The nanobody covered a mixed surface on a Peptidase A2 domain-containing protein from a Cloacimonadota bacterium. The site combined polar, aspartate-bearing loops, short stretches of strand, and a nonpolar patch of valine and isoleucine side chains. All structures and changes in binding described here were computed, and none was measured.

Target sequence: MTVEGYIHQDGTPFIDVLLEIPNFRIRRKVSFLIDTGSPVTILSERDARKLKLNFKKMKIADDAIMGLGGFAETYVLQDVRLHFISNGHMIDLSLHNLFVSKAVTQDEDIINQIPSLLGRDVLRNFMLLFDEKKGTVSLQKTAQ

Starting nanobody sequence: EVQLVESGGGLVQAGGSLRLSCVASGISARLLFVAWYRQPPGNERDWVATIFRGSTDYADSVKGRFTVSRDNAKNTLYLQMNSLEPEDTATYYCWDDLRRIWGQGTLVTVSS

Predicted complex (target, then binder):
């Protein structure tokens, strides 16, 4: 099964994901930057605000949760679901930890431009096909 | 995986200048949203400057003296530090805000 993403004019690959956070009663589409450089999936402050998430109600991520000494304000949402929808089919994944970043700036114009990242914790479930010259990106689920 | 490597630290007299570099290594990583932090001896890390695409922001204590810039061709972040003061003595760290990763740090010592 293949889910198509898209490539921004600067060559950056993105994919739309239906994000479900049951504890916050959220089920909304989020555009994720496909990022093999990140070991974890991270919801940006921009997208957390669009989802109306309350940072005061989220657990603060620590070294045991991140696995990498997190320093700037980073939060975690647990037991979320990711739904990848394309051409009448859907791939559903459970994600134990979704990290939520609070940007290190208070400049609203900057915050509103910071994308969420889809990291290797999710990407390992797929074969990534990325052709920047052709303008194509997709995630392919292996049979099993 | 992306790794961040800072360089350019050293000993400099008050009033002097120094340029720090932060290079992303590993996969062809793009540094979209990066910041400089510093940790004075015996203290916590303090935010210094941020760059996202073409937008920059600075801590009040360094405005007008420090300039952050980026060379996209070299995937390198710079911190130009002018009019250095002894209070600028610290280990300087590069931070990739998108990926939430730190560099190893580079020591800057400003003598009076």
């Amino acid at each position: 099964m293949t889910v198509e993403g898209y490539i921004h004019q600067d060559g950056t690959p993105f994919i739309d994901v239906l994000l479900e956070i049951p504890n916050f009663r959220i089920r909304r589409k989020v555009s994720f930057l496909i990022d093999t450089g990140s070991p974890v999936t991270i919801l940006s402050e921009r997208d957390a605000r669009k989802l109306k998430l309350n940072f005061k109600k989220m657990k603060i991520a620590d070294d045991a949760i991140m696995g990498l000494g997190g320093f700037a304000e980073t939060y975690v949402l647990q037991d979320v679901r990711l739904h990848f929808i394309s051409n009448g089919h859907m791939i559903d994944l459970s994600l134990h930890n979704l990290f939520v970043s609070k940007a290190v700036t208070q400049d609203e114009d900057i915050i509103n431009q910071i994308p969420s990242l889809l990291g290797r914790d999710v990407l390992r479930n797929f074969m990534l096909l990325f052709d920047e010259k052709k303008g194509t990106v997709s995630l392919q689920k292996t049979a099993q | 995986e992306v790794q961040l490597v800072e360089s350019g630290g050293g000993l400099v007299q008050a009033g002097g200048s120094l340029r720090l570099s932060c290079v992303a290594s590993g996969i062809s990583a793009r540094l979209l949203f990066v910041a400089w932090y510093r940790q004075p001896p015996g203290n916590e890390r303090d935010w210094v400057a941020t760059i996202f695409r073409g937008s920059t922001d600075y801590a009040d204590s360094v405005k007008g003296r420090f300039t952050v810039s980026r060379d996209n061709a070299k995937n390198t972040l710079y911190l130009q530090m002018n009019s250095l003061e002894p209070e600028d003595t610290a280990t300087y760290y590069c931070w990739d805000d998108l990926r939430r990763i730190w560099g190893q740090g580079t020591l800057v010592t400003v003598s009076s």

Residues were numbered sequentially along each chain, without an antibody numbering scheme. In the starting design, binder F33 in CDR1 and F52 in CDR2 lay against the patch formed by target V104, I110 and I114. In CDR3, binder R99 formed a salt bridge with target D35, and binder R100 hydrogen-bonded to target A72, E73 and T74. Each variant was made from the current lead, initially the starting design, and compared with it.

The variant carrying S to R at position 55 and L to R at position 98 showed reduced predicted binding. Binder S55 had rested against target I110, while binder L98 had grazed target I42, I114, P115 and L117. The variant could not be placed reliably, so its contacts were unknown. Both substitutions brought a long, charged side chain to nonpolar surroundings, and either could have caused the loss.

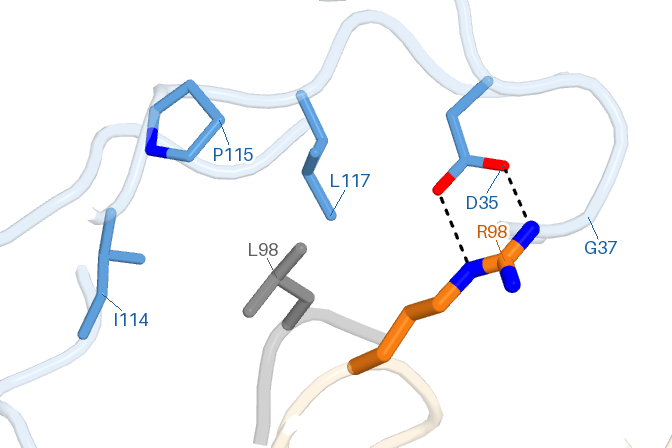
L to R at position 98 is shown with the old side chain in gray, the new one in orange, and target D35, G37, I114, P115 and L117 in blue. Dashes in these pictures mark polar contacts in a single prediction; the text counts only contacts that most of the models share.

R to K at position 53 with D to G at position 97 was predicted to reduce affinity relative to the current lead. Binder R53 had hydrogen-bonded to target Q113, and binder D97 had lain against target V104. No dependable complex emerged. Lysine has less reach than arginine, and glycine removes a side chain while loosening the backbone, so both were plausible causes.

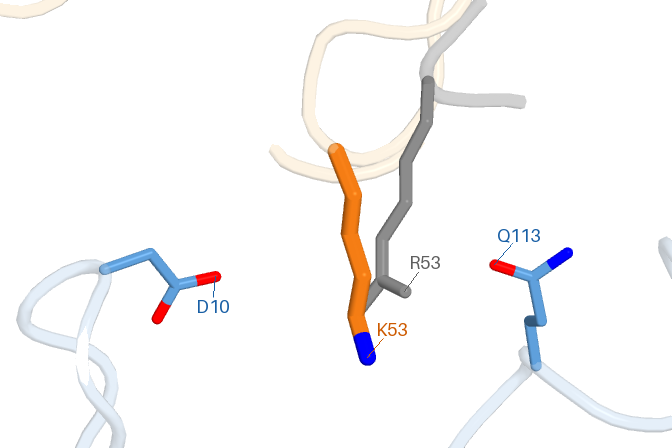
R to K at position 53 is shown with target D10 and Q113.

The effect of L to P at position 32 with F to H at position 33 was to lower computed affinity. Binder L32 had only brushed target L33, whereas binder F33 had covered target V104, T105 and I114. The new binding geometry was uncertain. Histidine may have been too polar for that patch, or proline may have distorted CDR1.

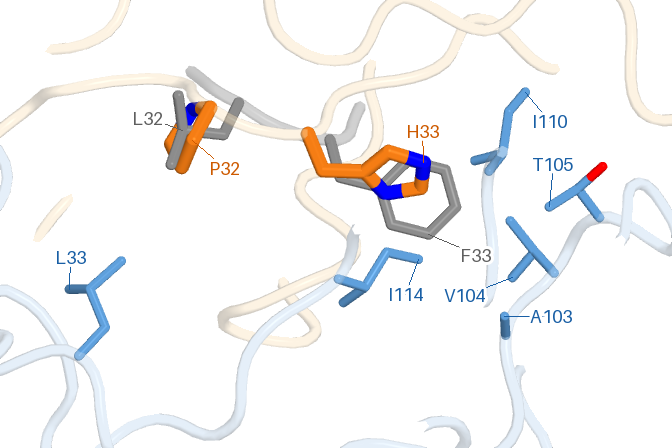
L to P at position 32 and F to H at position 33 are shown with target L33, V104, T105 and I114.

Modelling suggested that L to N at position 32 with F to M at position 33 enhanced recognition of the target. Binder N32 made no persistent contact, while M33 retained target V104, T105 and I114 and also reached I110. Binder L98 settled against target P115, although binder F52 lost target I114, and binder R100 lost target M66 and its hydrogen bond to the A72 backbone. A flexible nonpolar chain may have fitted the patch better than a rigid ring, but the substitutions were not tested separately. This variant became the current lead.

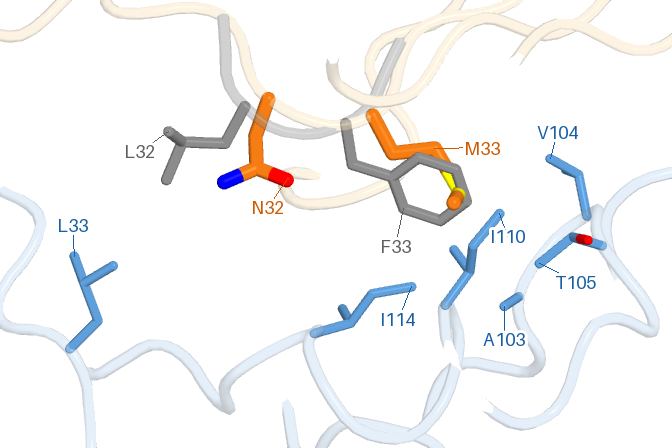
L to N at position 32 and F to M at position 33 are shown with target L33, V104, T105, I110 and I114.

The variant combining R to M at position 30, F to M at position 52 and R to Y at position 99 showed greatly reduced predicted binding. Binder R30 had lain at the edge of target D10 and T12, and binder F52 against target I110 and Q113. Binder R99 had paired with target D35 and contacted S38 and L117. No reliable placement was found. Tyrosine cannot form that salt bridge, which offered a likely but unproven explanation.

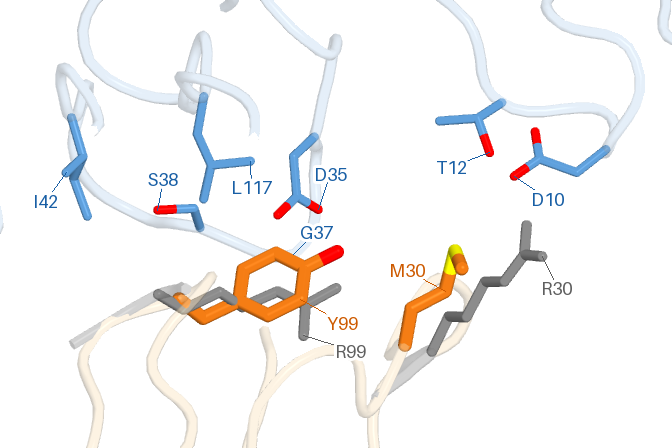
R to Y at position 99 and R to M at position 30 are overlaid on the earlier design's pose, near target D10, T12, D35 and S38.

G to D at position 54 with D to S at position 57 was predicted to weaken affinity compared with the current lead. Neither CDR2 position made lasting contact with the target before or after substitution, so the contacts did not explain the result.

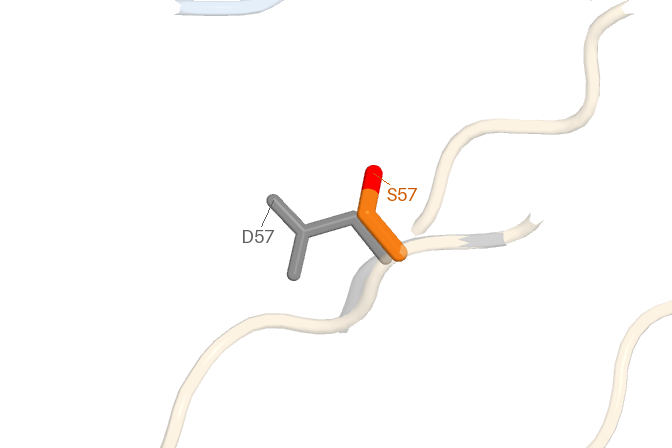
D to S at position 57 is shown, with no target residue close enough to draw.

Together, R to M at position 53, L to I at position 98 and R to K at position 99 sharply lowered computed affinity. Binder R53 had bonded to target Q113, binder L98 had sat against target P115 and L117, and binder R99 had paired with target D35. The variant's orientation was unresolved. Methionine cannot donate arginine's hydrogen bond, and the other substitutions, although conservative, may have spoiled the fit of CDR3 by altering branching and reach.

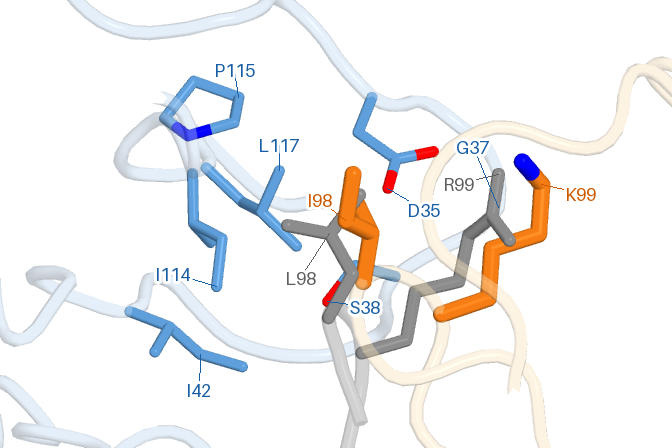
L to I at position 98 and R to K at position 99 are shown with target D35, S38, P115 and L117.

Modelling indicated that S to N at position 28, M to F at position 33 and R to G at position 53 strongly hindered recognition. Binder S28 and R53 had hydrogen-bonded to target T36 and Q113, respectively, and binder M33 had spanned the nonpolar patch. The new contacts could not be assigned. Removing the arginine side chain or restoring the aromatic ring may have contributed, but no single cause was established.

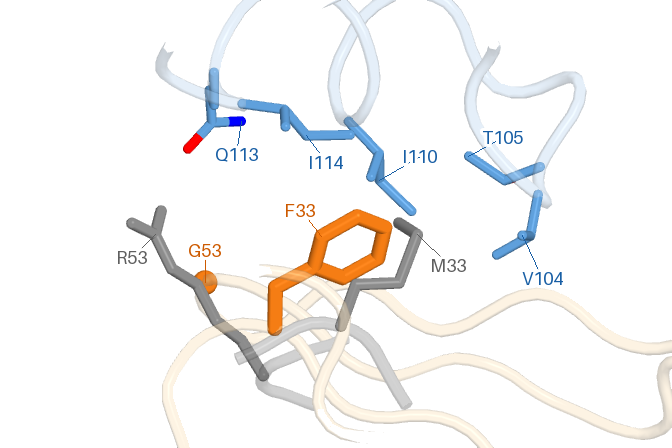
M to F at position 33 and R to G at position 53 are shown with target V104, I110, Q113 and I114.

The variant with M to L at position 33 and F to Y at position 52 showed weaker predicted binding. Binder L33 kept target V104 and I114 but lost T105 and I110. Binder Y52 still contacted target I110 and Q113 and added a hydrogen bond to the Q113 backbone. Elsewhere, the backbone hydrogen bond between binder V2 and target G37 disappeared. The added bond apparently did not offset these losses, or perhaps the cost of placing a hydroxyl beside a nonpolar surface.

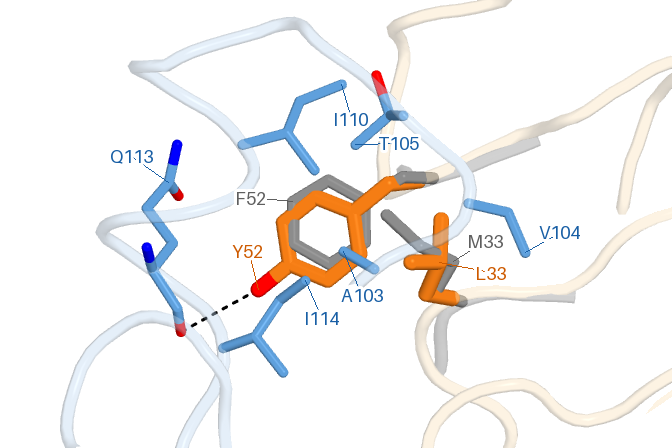
M to L at position 33 and F to Y at position 52 are shown with target V104, I110, Q113 and I114.

F to L at position 52 with R to S at position 100 was predicted to reduce affinity far below that of the current lead. Binder F52 had covered target I110 and Q113. Binder R100 had lain along target I42 and S101 while hydrogen-bonding to T74 and the backbone of E73 and K102. The variant had no trustworthy bound structure. Serine was probably too short to replace this network, and leucine also offered less surface than phenylalanine.

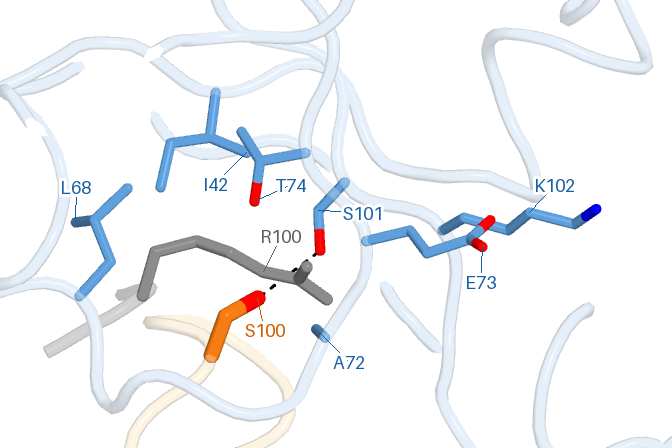
R to S at position 100 is shown with target I42, E73, T74, S101 and K102.

The result of S to I at position 28 with R to G at position 100 was a large fall in computed affinity. No binding mode was well defined. Isoleucine lacked the hydroxyl available to binder S28 for bonding to target T36, and glycine left no side chain to reach target E73, T74 and K102. This again suggested a need for binder R100, although another substitution again accompanied its removal.

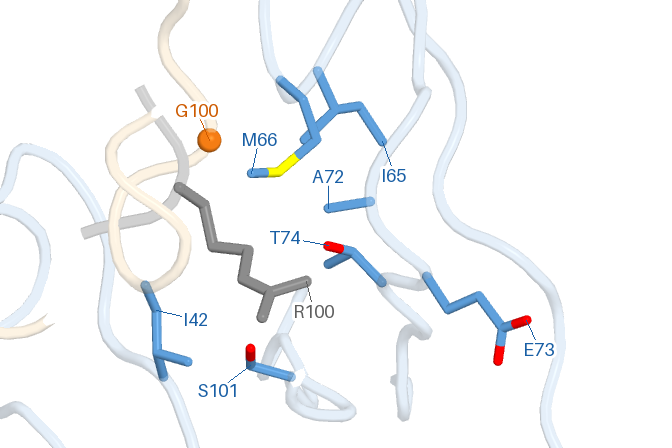
R to G at position 100 is shown with target I42, M66, E73, T74 and S101.

Modelling suggested that I to S at position 27, S to L at position 28 and R to S at position 99 severely hindered recognition. Binder I27 had skimmed target T36 and G37, binder S28 had bonded to target T36, and binder R99 had formed the salt bridge with target D35. The variant could not be positioned with confidence. Losing polar partners for neighbouring residues of one target loop was a plausible cause.

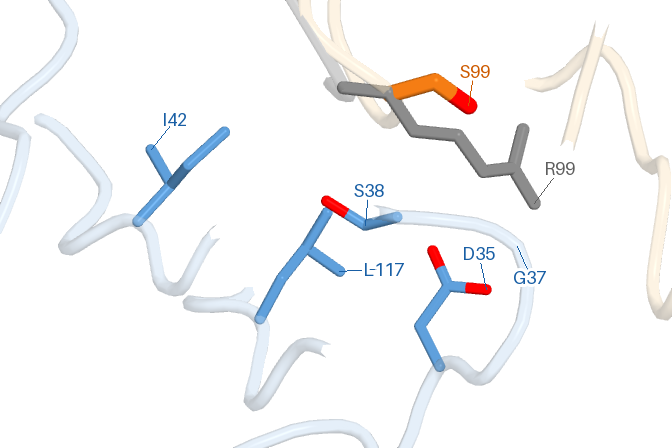
R to S at position 99 is overlaid on the earlier design's pose, near target D35, G37, S38 and L117.

The variant combining S to N at position 28, M to L at position 33 and D to S at position 57 showed greatly improved predicted binding. Binder N28 kept the hydrogen bond to target T36, binder L33 held target V104, I110 and I114 while releasing T105, and binder S57 made no stable contact. Binder F52 regained target I114, and binder W95 and D97 gained contact with target V104 and A103, respectively. Closer packing around the nonpolar patch may have accounted for the gain. Each substitution had already appeared in a less favourable variant, so its value seemed to depend on, or be masked by, the accompanying changes. All three were carried into the current lead.

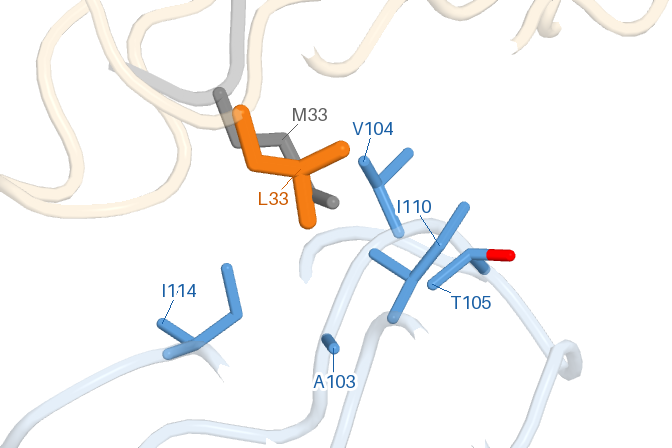
M to L at position 33 is shown with target A103, V104, T105, I110 and I114.

R to L at position 30 with D to G at position 97 was predicted to reduce affinity greatly against this new lead. Binder R30 had bonded to the backbone of target D10 and touched T12. Binder D97 had contacted target A103 and V104 and bonded to the V104 backbone. The new geometry was uncertain, but both substitutions removed polar side chains from the interface, and glycine may again have made CDR3 too mobile.

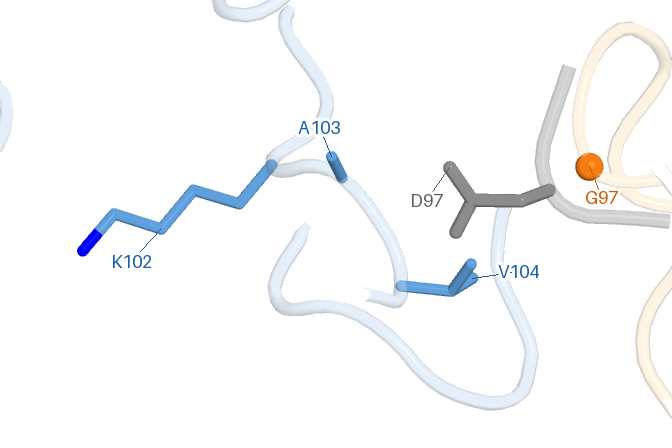
D to G at position 97 is shown with target K102, A103 and V104.

Introducing N to S at position 28 and R to I at position 53 lowered computed affinity steeply. Binder N28 and R53 had bonded to target T36 and Q113, respectively, and no reliable complex was obtained after substitution. Serine had made the T36 bond in earlier leads, so the nonpolar isoleucine was the more obvious suspect, although a specific benefit of asparagine could not be excluded.

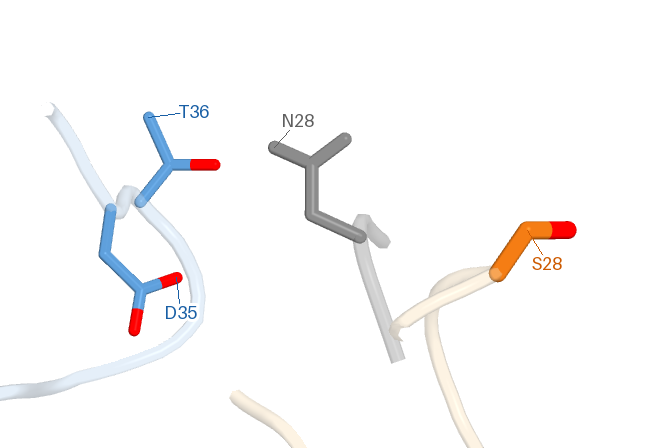
N to S at position 28 is overlaid on the earlier design's pose, near target D35 and T36.

Modelling indicated that A to P at position 29 enhanced recognition. Neither residue made sustained contact with the target, but the neighbouring contacts shifted. Binder I27 came to rest on target T36, and binder N28 moved its hydrogen bond from target T36 to D35. Binder L98 also gained target I114. Because this substitution was made alone, the improvement could be assigned to it, possibly because proline held CDR1 in a favourable shape. The variant became the current lead.

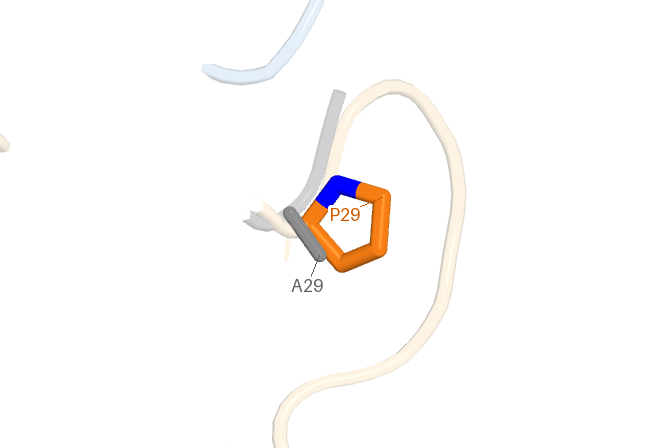
A to P at position 29 is shown, with no target residue near enough to draw.

The variant with L to G at position 33, D to L at position 97 and R to I at position 99 showed much weaker predicted binding. Binder L33 had covered target V104, I110 and I114, binder D97 had bonded to the target V104 backbone, and binder R99 had paired with target D35. Its placement was unresolved, and the simultaneous loss of nonpolar packing and charge pairing probably weakened separate parts of the modelled interface.

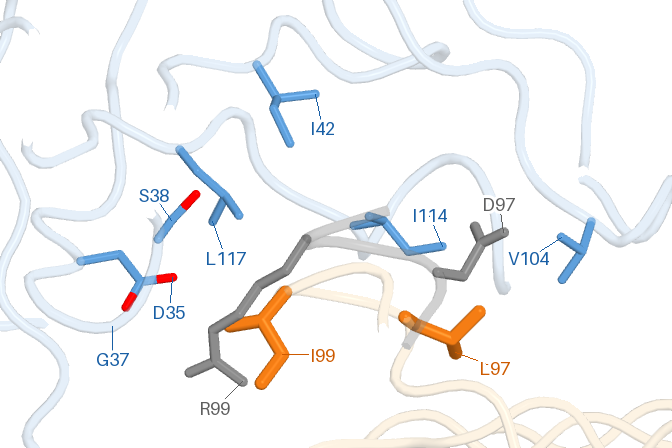
R to I at position 99 and D to L at position 97 are shown with target D35, S38, V104 and L117.

I to D at position 101 was predicted to reduce affinity greatly compared with the current lead. Binder I101 had no consistent target contact, and the variant gave no dependable structure of the complex, so contacts did not explain the loss. The added charge may have disturbed CDR3 next to binder R99 and R100.

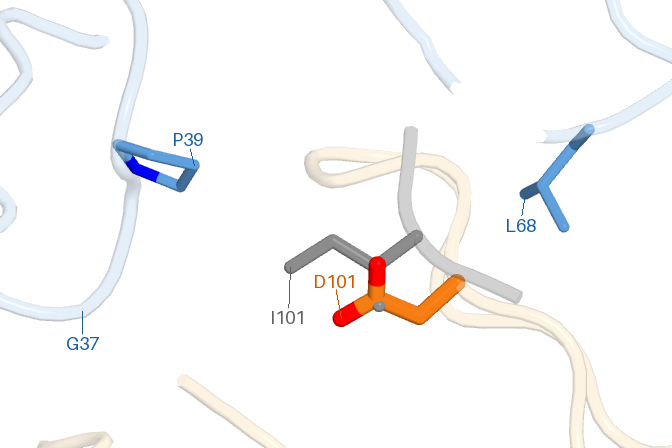
I to D at position 101 is shown with target G37, P39 and L68.

The best design overall was the lead that acquired P29. It carried S to N at position 28, A to P at position 29, L to N at position 32, F to L at position 33 and D to S at position 57. Its predicted binding was far better than that of the starting design, and its interface was modelled with confidence.

Final nanobody sequence: EVQLVESGGGLVQAGGSLRLSCVASGINPRLNLVAWYRQPPGNERDWVATIFRGSTSYADSVKGRFTVSRDNAKNTLYLQMNSLEPEDTATYYCWDDLRRIWGQGTLVTVSS

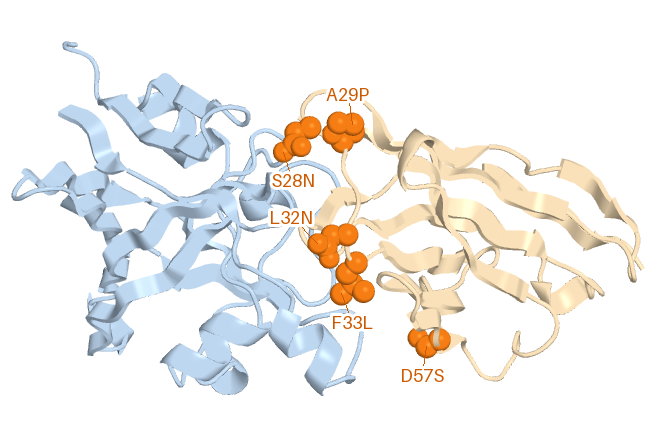
The final complex is shown with the target in pale blue, the binder in pale orange, and side chains that differ from the start as orange spheres.

Overall, the predictions favoured nonpolar cover for target V104, I110, I114, P115 and L117, supplied by binder L33, F52 and L98. Around this patch they favoured long, positively charged side chains: binder R99 for target D35, binder R53 for target Q113, and binder R100 for target T74 and the backbone of A72, E73 and K102. Binder D97 bonded to the target V104 backbone, and in CDR1 the preferred arrangement placed a small polar N28 at target D35, followed by a rigid P29.

The predictions argued against replacing those arginines or binder D97, placing polar or charged residues at binder positions 33 and 98, and exchanging binder F52 for methionine, leucine or tyrosine. These preferences were inferred from combined substitutions. Only the predicted benefit of proline at binder position 29 and the large penalty for aspartate at position 101 were seen in isolation, and both indicated that residues without steady target contacts deserved as much care as those at the interface.